# Fitting a helical minibinder to a Brachybacterium secreted protein

A surface that mixes tryptophan rings, glycine-containing loops and charged groups poses a double problem: a binder must cover the nonpolar parts while compensating the polar ones for the water they lose. The target here, a large secreted protein from Brachybacterium (possibly a single domain of it), presented such a surface to a 76-residue minibinder. All structures and binding outcomes described here were computed rather than measured.

Target sequence: MLLVAVLAGCSTDNRYTDQGDQLPRSDLSHARPISWNEVEIVDDTHLRVTFWSGVDGCWGHDIEVDETTSAVTISLVTGAIPRAWEGCDGLAVEHTTLVEIAEPLGGRKIVDGNAE

Starting binder: NRREVYDFLFRLMDTRVDEVLEAEFRAYLDENGVDDFLRESLDIARAYRSAESRDDRIEYFQEAQELAQRIARAAR

A model of the two together, with the target as the first chain:
Amino acid sequence: MLLVAVLAGCSTDNRYTDQGDQLPRSDLSHARPISWNEVEIVDDTHLRVTFWSGVDGCWGHDIEVDETTSAVTISLVTGAIPRAWEGCDGLAVEHTTLVEIAEPLGGRKIVDGNAE
Amino acid sequence: NRREVYDFLFRLMDTRVDEVLEAEFRAYLDENGVDDFLRESLDIARAYRSAESRDDRIEYFQEAQELAQRIARAAR
């Protein structure tokens, strides 16, 4: 059920965004692979990944997804937001990010591409 | 549990370590069977606090993230 708020260009995409997910970005400095903590299946083409990073506005992330017939591999990088690092504290913060996959998940397993 | 590892480690990085904070952290690591990580944690926190360049601070922060993940994975 979508209301007038959907009229403002908000539909299924806005619901996903409204859950506080951090958006990926490609302009990070010192981008470095990290392992993620948890994954939630939101629907058959959307996964929500939980990971540790730093203070919002200071740290960001990017996502790489590789899909095969047996697995969906999600690899995260984190890094510093270039313009924001003055006054950034060393506080760790847990974030979530929404991952859209090209094919329905089905029975495929979800793999952390940076797990040791 | 994972949140607690991150909270402890990054508190060490953000403040000068004193005997009380170190004792609390050691007790936490012992309780979770990961006391072997104490030295490495203190070393990274000291390096972060002592870093003089932005690049070094960023890199030590990232090393601390990786260490926290290792500790959380190893904890009971």

In the starting model, binder helix 4 laid Ile58, Phe61 and Gln62 around target Trp59, while helix 1 set Arg3 and Tyr6 against target Trp52. Each step edited the working design, the best one up to that point.

## 1. R73H

R73H, late in helix 4, left predicted binding about the same. Binder Arg73 had only brushed target Glu116, and the shorter histidine found no lasting partner. That charge pairing apparently contributed little, and the edit was not kept.

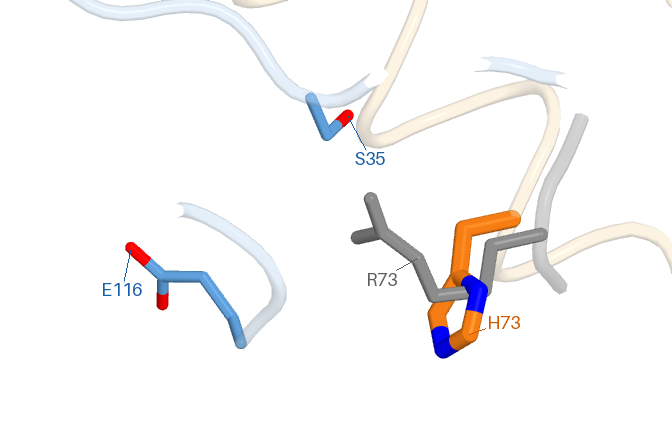
R73H near target Ser35 and Glu116, with the old side chain gray, the new one orange and target residues blue. Here and below, any dashes link polar atoms that lie close in one sampled model; some don't hold up in repeat predictions, and the text doesn't count them.

## 2. E66L

E66L in helix 4 made no appreciable difference in silico. Binder Glu66 had formed a salt bridge with target Arg32, whereas leucine merely grazed target Pro33. The bridge may have earned little beyond the cost of desolvating its charges. Glu66 stayed.

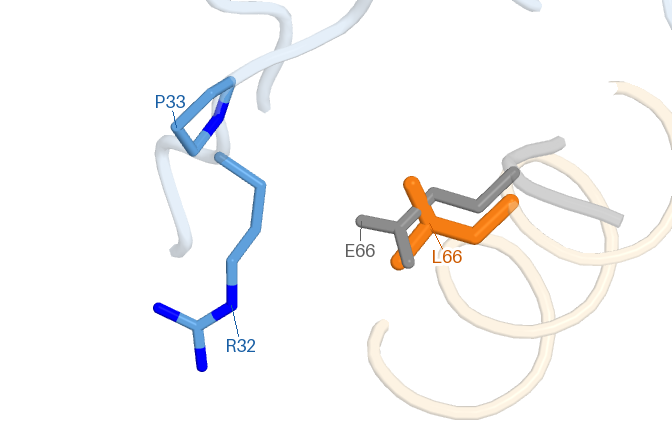
E66L with target Arg32 and Pro33.

## 3. R54E and I58A

R54E and I58A, both in helix 4, brought a predicted loss. Binder Arg54 had rested on target Trp85, and Ile58 had nestled among target His30, Trp59, Ala80 and Trp85. The variant could not be placed reliably. Alanine probably left that nonpolar niche underfilled, although the charge reversal may also have mattered. Both edits were dropped.

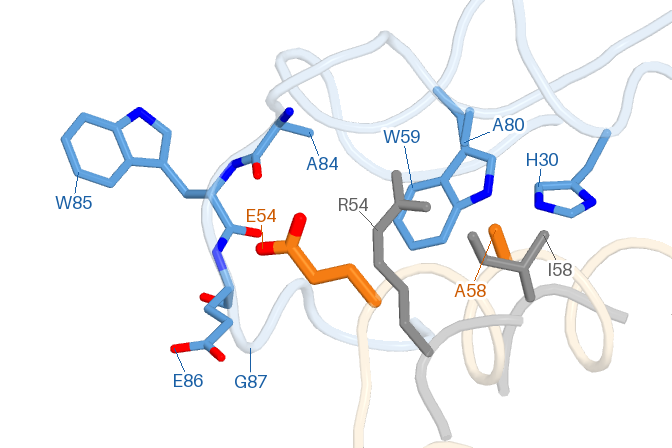
R54E and I58A among target residues including His30, Trp59, Ala80 and Trp85.

## 4. R2Q and R73P

With R2Q in helix 1 and R73P in helix 4, predicted binding was essentially unchanged. Binder Arg2 had lain against target Asn37, and Arg73 had skimmed target Glu116. Proline disrupts helices, perhaps less harmfully near a chain end, but the modelled arrangement was too uncertain to explain the tolerance. Neither edit was retained.

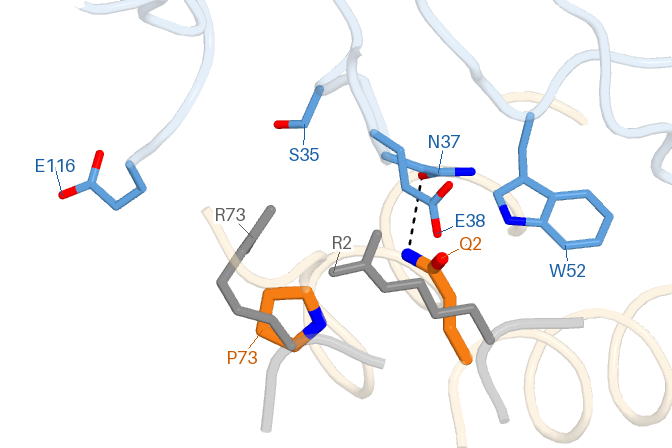
R2Q and R73P with target residues including Asn37, Trp52 and Glu116.

## 5. I58L and F61M

The helix 4 pair I58L and F61M underperformed in silico and was discarded. Beside binder Ile58 in its niche, Phe61 had covered target Gly54, Trp59, Gly90 and Leu91. No dependable geometry emerged for the replacements. Both were still hydrophobic, which suggested that shape mattered, whether the branching of isoleucine, the flat ring of phenylalanine or both.

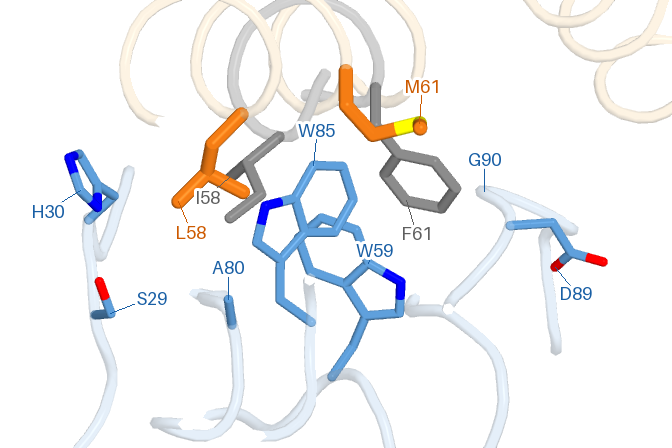
I58L and F61M with target residues including His30, Trp59, Trp85 and Gly90.

## 6. Q69E

Q69E in helix 4 produced a large predicted gain. Binder Gln69 had hydrogen-bonded to the backbone of target Ser35; glutamate bonded to the serine side chain instead. A carboxylate is a strong acceptor for a hydroxyl, which may explain part of the effect.

Contacts also appeared farther away: binder Arg2 met target Trp52, while binder Asp14 bonded to the backbone of target Gly90 and leaned on target Leu91. The whole binder may therefore have settled differently. Q69E entered the working design.

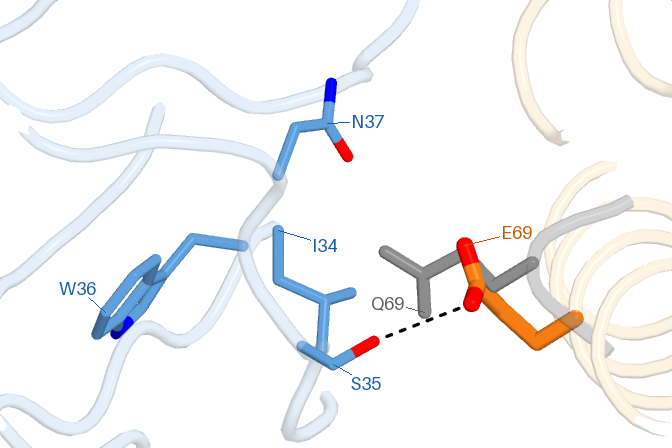
Q69E beside target Ile34, Ser35, Trp36 and Asn37.

## 7. R2Q, F10Y and Q62D

Predicted binding was far weaker after R2Q, F10Y and Q62D, and none was kept. In helix 1, binder Arg2 had engaged target Trp36, Asn37 and Trp52, and binder Phe10 had touched target Leu91 and Ala92. In helix 4, Gln62 had hydrogen-bonded to target Arg32 and the His30 backbone while lying against Trp59.

The new contacts could not be established. Aspartate is shorter than glutamine and lacks its donor group, making Q62D a plausible cause, but its effect was not isolated.

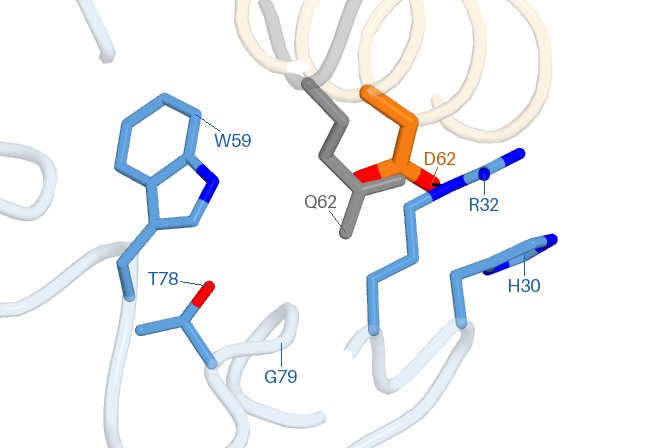
Q62D with target residues including His30, Arg32 and Trp59.

## 8. A75L

A75L, in the binder's C-terminal tail, weakened predicted binding. Neither alanine nor leucine made a persistent contact with the target, so the contacts did not explain the loss. Ala75 remained.

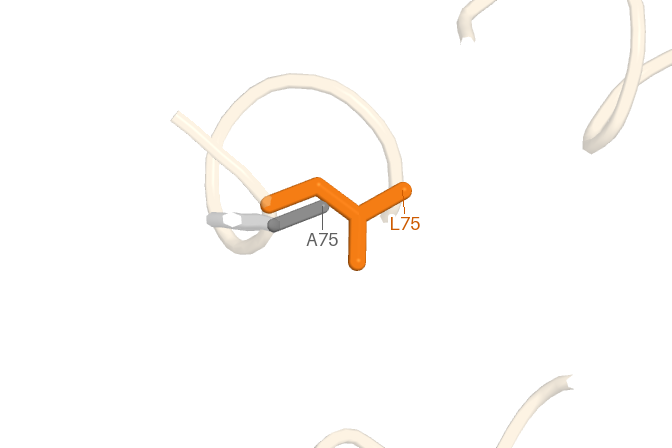
A75L, with no target residue near enough to be drawn.

## 9. R2S, D7S and D55E

R2S and D7S in helix 1, with D55E in helix 4, were neutral in silico. Binder Ser2 offered a hydrogen bond to target Trp52 in place of arginine's bonds to target Trp36 and Asn37. Binder Ser7 lost aspartate's faint contact with that same Trp52, while the longer Glu55 reached target His30 with a hydrogen bond. These changes may have cancelled, and the working design stood.

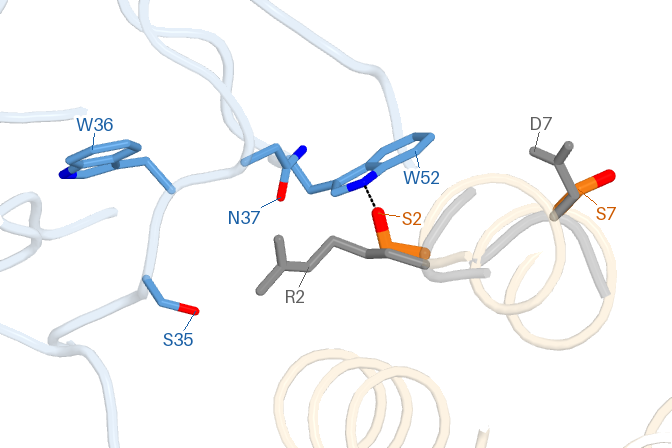
R2S and D7S near target Ser35, Trp36, Asn37 and Trp52.

## 10. E4R, D7H and M13L

A variant with E4R, D7H and M13L, all in helix 1, outperformed the working design in silico and replaced it. Binder position 4 had no stable target contact before or after, His7 gave up a marginal approach to target Trp52, and Leu13 grazed target Gly90 as methionine had. The contacts offered no clear explanation. A change in the helix's charge or internal packing was possible, but no single edit could be credited.

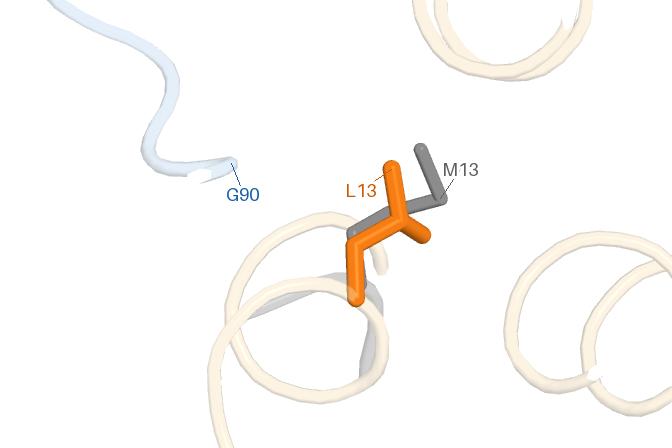
M13L beside target Gly90.

## 11. Y48Q and I58F

Y48Q in helix 3 and I58F in helix 4 caused a large predicted loss. Binder Tyr48 had lain over target Gly90 and hydrogen-bonded to its backbone, and Ile58 had occupied the niche lined by target Trp59 and Trp85. The variant had no trustworthy placement. Phenylalanine may have crowded the niche, glutamine may have left the glycine uncovered, or both. The pair was rejected.

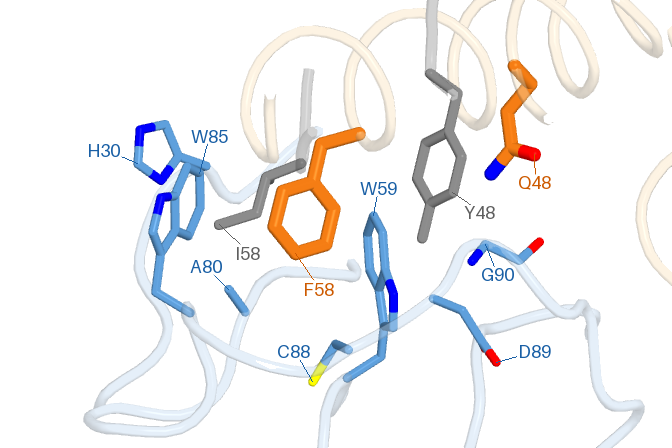
Y48Q and I58F with target residues including His30, Trp59, Trp85 and Gly90.

## 12. R2I and E69R

R2I in helix 1 and E69R in helix 4 made predicted binding much weaker and were set aside. Binder Arg2 had bonded to target Asn37 and rested against Trp52; binder Glu69 made only light contact with target Ser35 in this working design's model. The variant's orientation was uncertain. Earlier tolerance at position 2 pointed toward the bulky charge reversal at 69, without excluding a penalty for isoleucine.

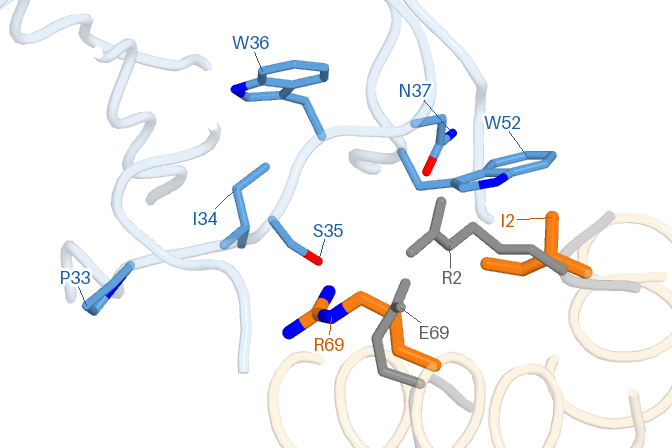
R2I and E69R with target residues including Ser35, Asn37 and Trp52.

## 13. R54A and E63D

Predicted binding was stronger with R54A and E63D, both in helix 4. Binder Glu63 had scarcely reached target Arg32, but Asp63 formed a salt bridge with it. Meanwhile binder Ala54 kept only a trace of arginine's contact with target Trp85, and binder Arg57 came away from that ring.

The shorter acid may have positioned its charge better, or removing a long, flexible arginine may have eased the fit. The two effects were not separated, and both edits were carried forward.

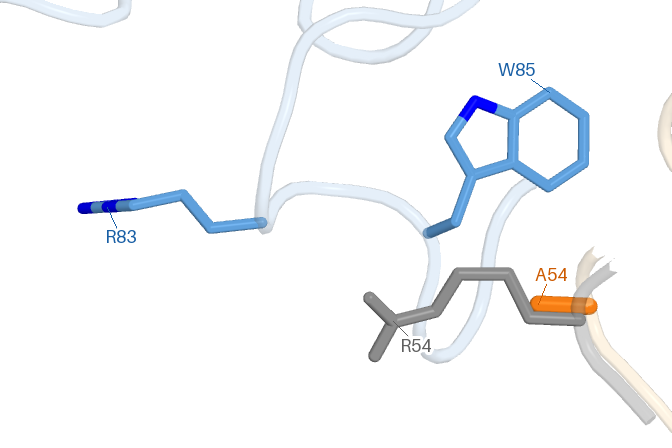
R54A near target Arg83 and Trp85.

## 14. R16E and Q65M

R16E in a loop and Q65M in helix 4 gave neither a predicted gain nor a loss. Binder position 16 stayed out of the interface. Met65 exchanged glutamine's hydrogen bond to the target Trp52 backbone for packing against Trp52 and Ser53.

Binder Glu69 gained a bond to target Asn37, but binder Arg2, Tyr48 and Phe61 lost interactions with target Trp52, Gly90 and Ser53, respectively. The trade appeared even and was not adopted.

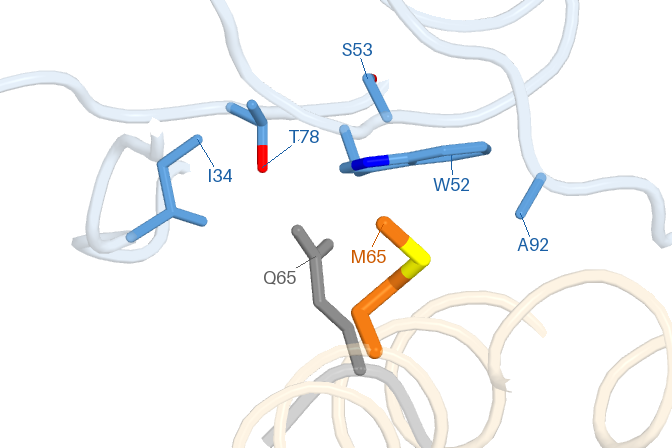
Q65M with target residues including Trp52 and Ser53.

## 15. R2E, V17A and Q65M

R2E, V17A and Q65M together roughly matched the working design in silico and were not kept. In helix 1, Glu2 surrendered arginine's contacts with target Asn37 and Trp52, while binder loop position 17 had no regular partner either way. Met65 in helix 4 lay against target Trp52, Ser53 and Ala92, possibly offsetting the backbone hydrogen bonds lost from binder Gln65 and Tyr48.

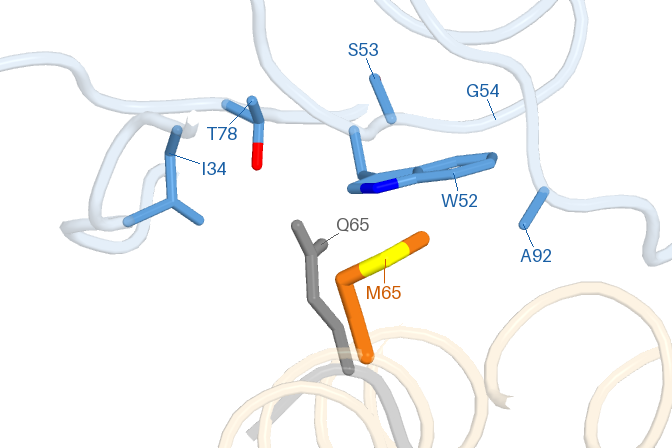
Q65M among target residues including Trp52, Ser53 and Ala92.

## 16. R2E, R57Q and Q65M

Predicted binding held level with R2E, R57Q and Q65M. Binder Glu2 and Met65 behaved as before, and Gln57 in helix 4 made a new, glancing contact with target Trp85. Binder Phe10 picked up target Leu91, whereas Tyr48 lost its bond to target Gly90 and Phe61 its contact with target Ser53. Binder Arg2 again seemed dispensable, and the working design was unchanged.

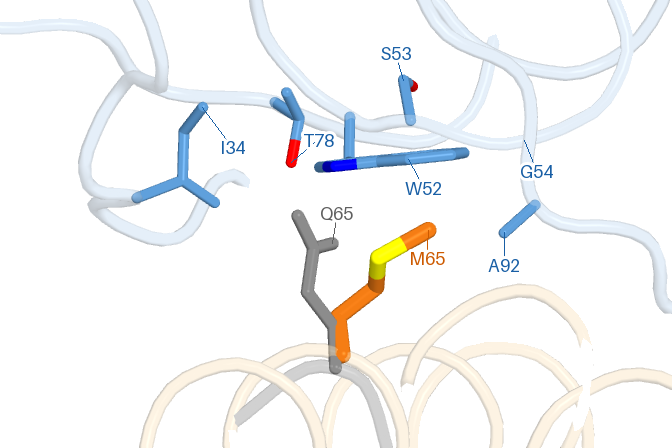
Q65M near target residues including Trp52, Ser53, Gly54 and Ala92.

## 17. F10M, I58V and E66D

A large predicted loss followed F10M in helix 1 with I58V and E66D in helix 4. Binder Phe10 had contacted target Ala92, Ile58 had filled its aromatic niche, and Glu66 had paired with target Arg32. The variant's contacts were unresolved. Since position 66 had earlier tolerated losing its salt bridge, poorer packing by valine or methionine seemed the likelier cause, though unproven. All three edits were dropped.

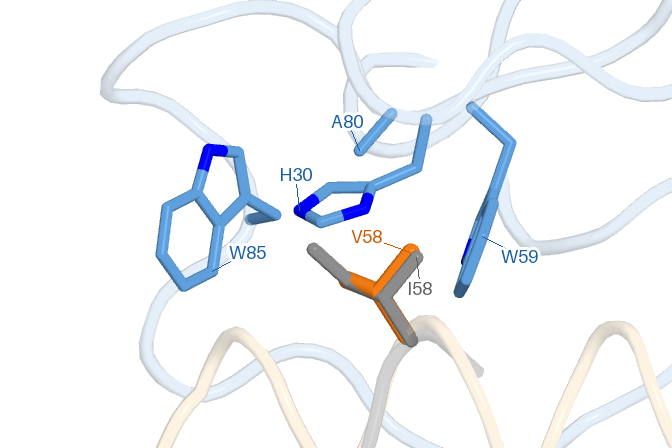
I58V among target His30, Trp59, Ala80 and Trp85.

## 18. R57I and Q62R

R57I and Q62R in helix 4 underperformed by a wide margin in silico and were discarded. Binder Arg57 had lacked a consistent target partner, whereas Gln62 had bonded to the target His30 backbone and fitted against Arg32 and Trp59. The new complex could not be modelled with confidence. Arginine at 62 plausibly crowded this spot and repelled target Arg32, although R57I may have contributed.

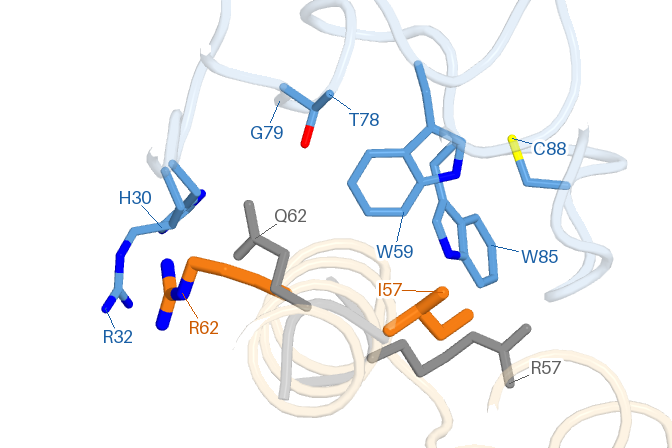
R57I and Q62R with target residues including His30, Arg32, Trp59 and Trp85.

## The final design

The best design was that of step 13, carrying E4R, D7H, M13L, R54A, E63D and Q69E. Its predicted binding was far stronger than the starting binder's, and its interface was modelled with confidence.

Final binder: NRRRVYHFLFRLLDTRVDEVLEAEFRAYLDENGVDDFLRESLDIARAYRSAESADDRIEYFQDAQELAERIARAAR

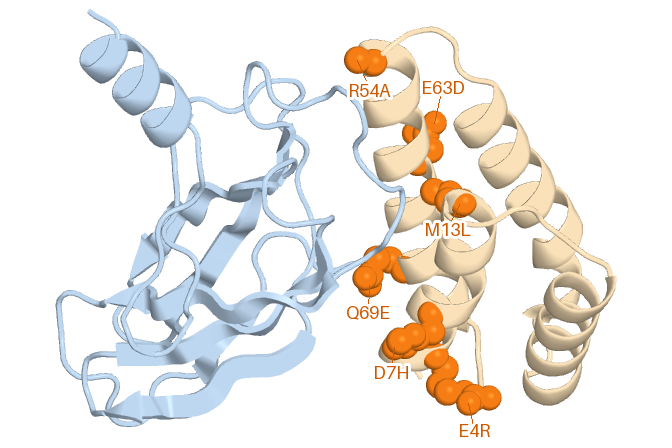
The final complex, with the target pale blue, the binder pale orange and side chains that differ from the start as orange spheres.

## What the target asked of a binder

The predictions favored a closely fitted core on binder helix 4: isoleucine at 58 among target His30, Trp59, Ala80 and Trp85, a flat phenylalanine at 61 over target Gly54 and Gly90, and a neutral, hydrogen-bonding glutamine at 62. Every variant that altered this core lost ground, though each carried more than one edit. Binder Tyr6, Phe10 and Tyr48 extended the aromatic cover to target Trp52, Ala92 and Gly90, respectively.

Around the core, the predictions favored acidic side chains. Glutamate at binder position 69, facing target Ser35, gave the only gain traceable to a single edit. Aspartate at 63, facing target Arg32, was favored together with alanine at 54. Binder positions 2, 65, 66 and 73 each accepted at least one quite different side chain with little predicted change.

The computed outcomes argued against combinations that resized or reshaped binder Ile58, removed the rings at 10, 48 or 61, charged position 62 or put arginine at 69, and against leucine at 75.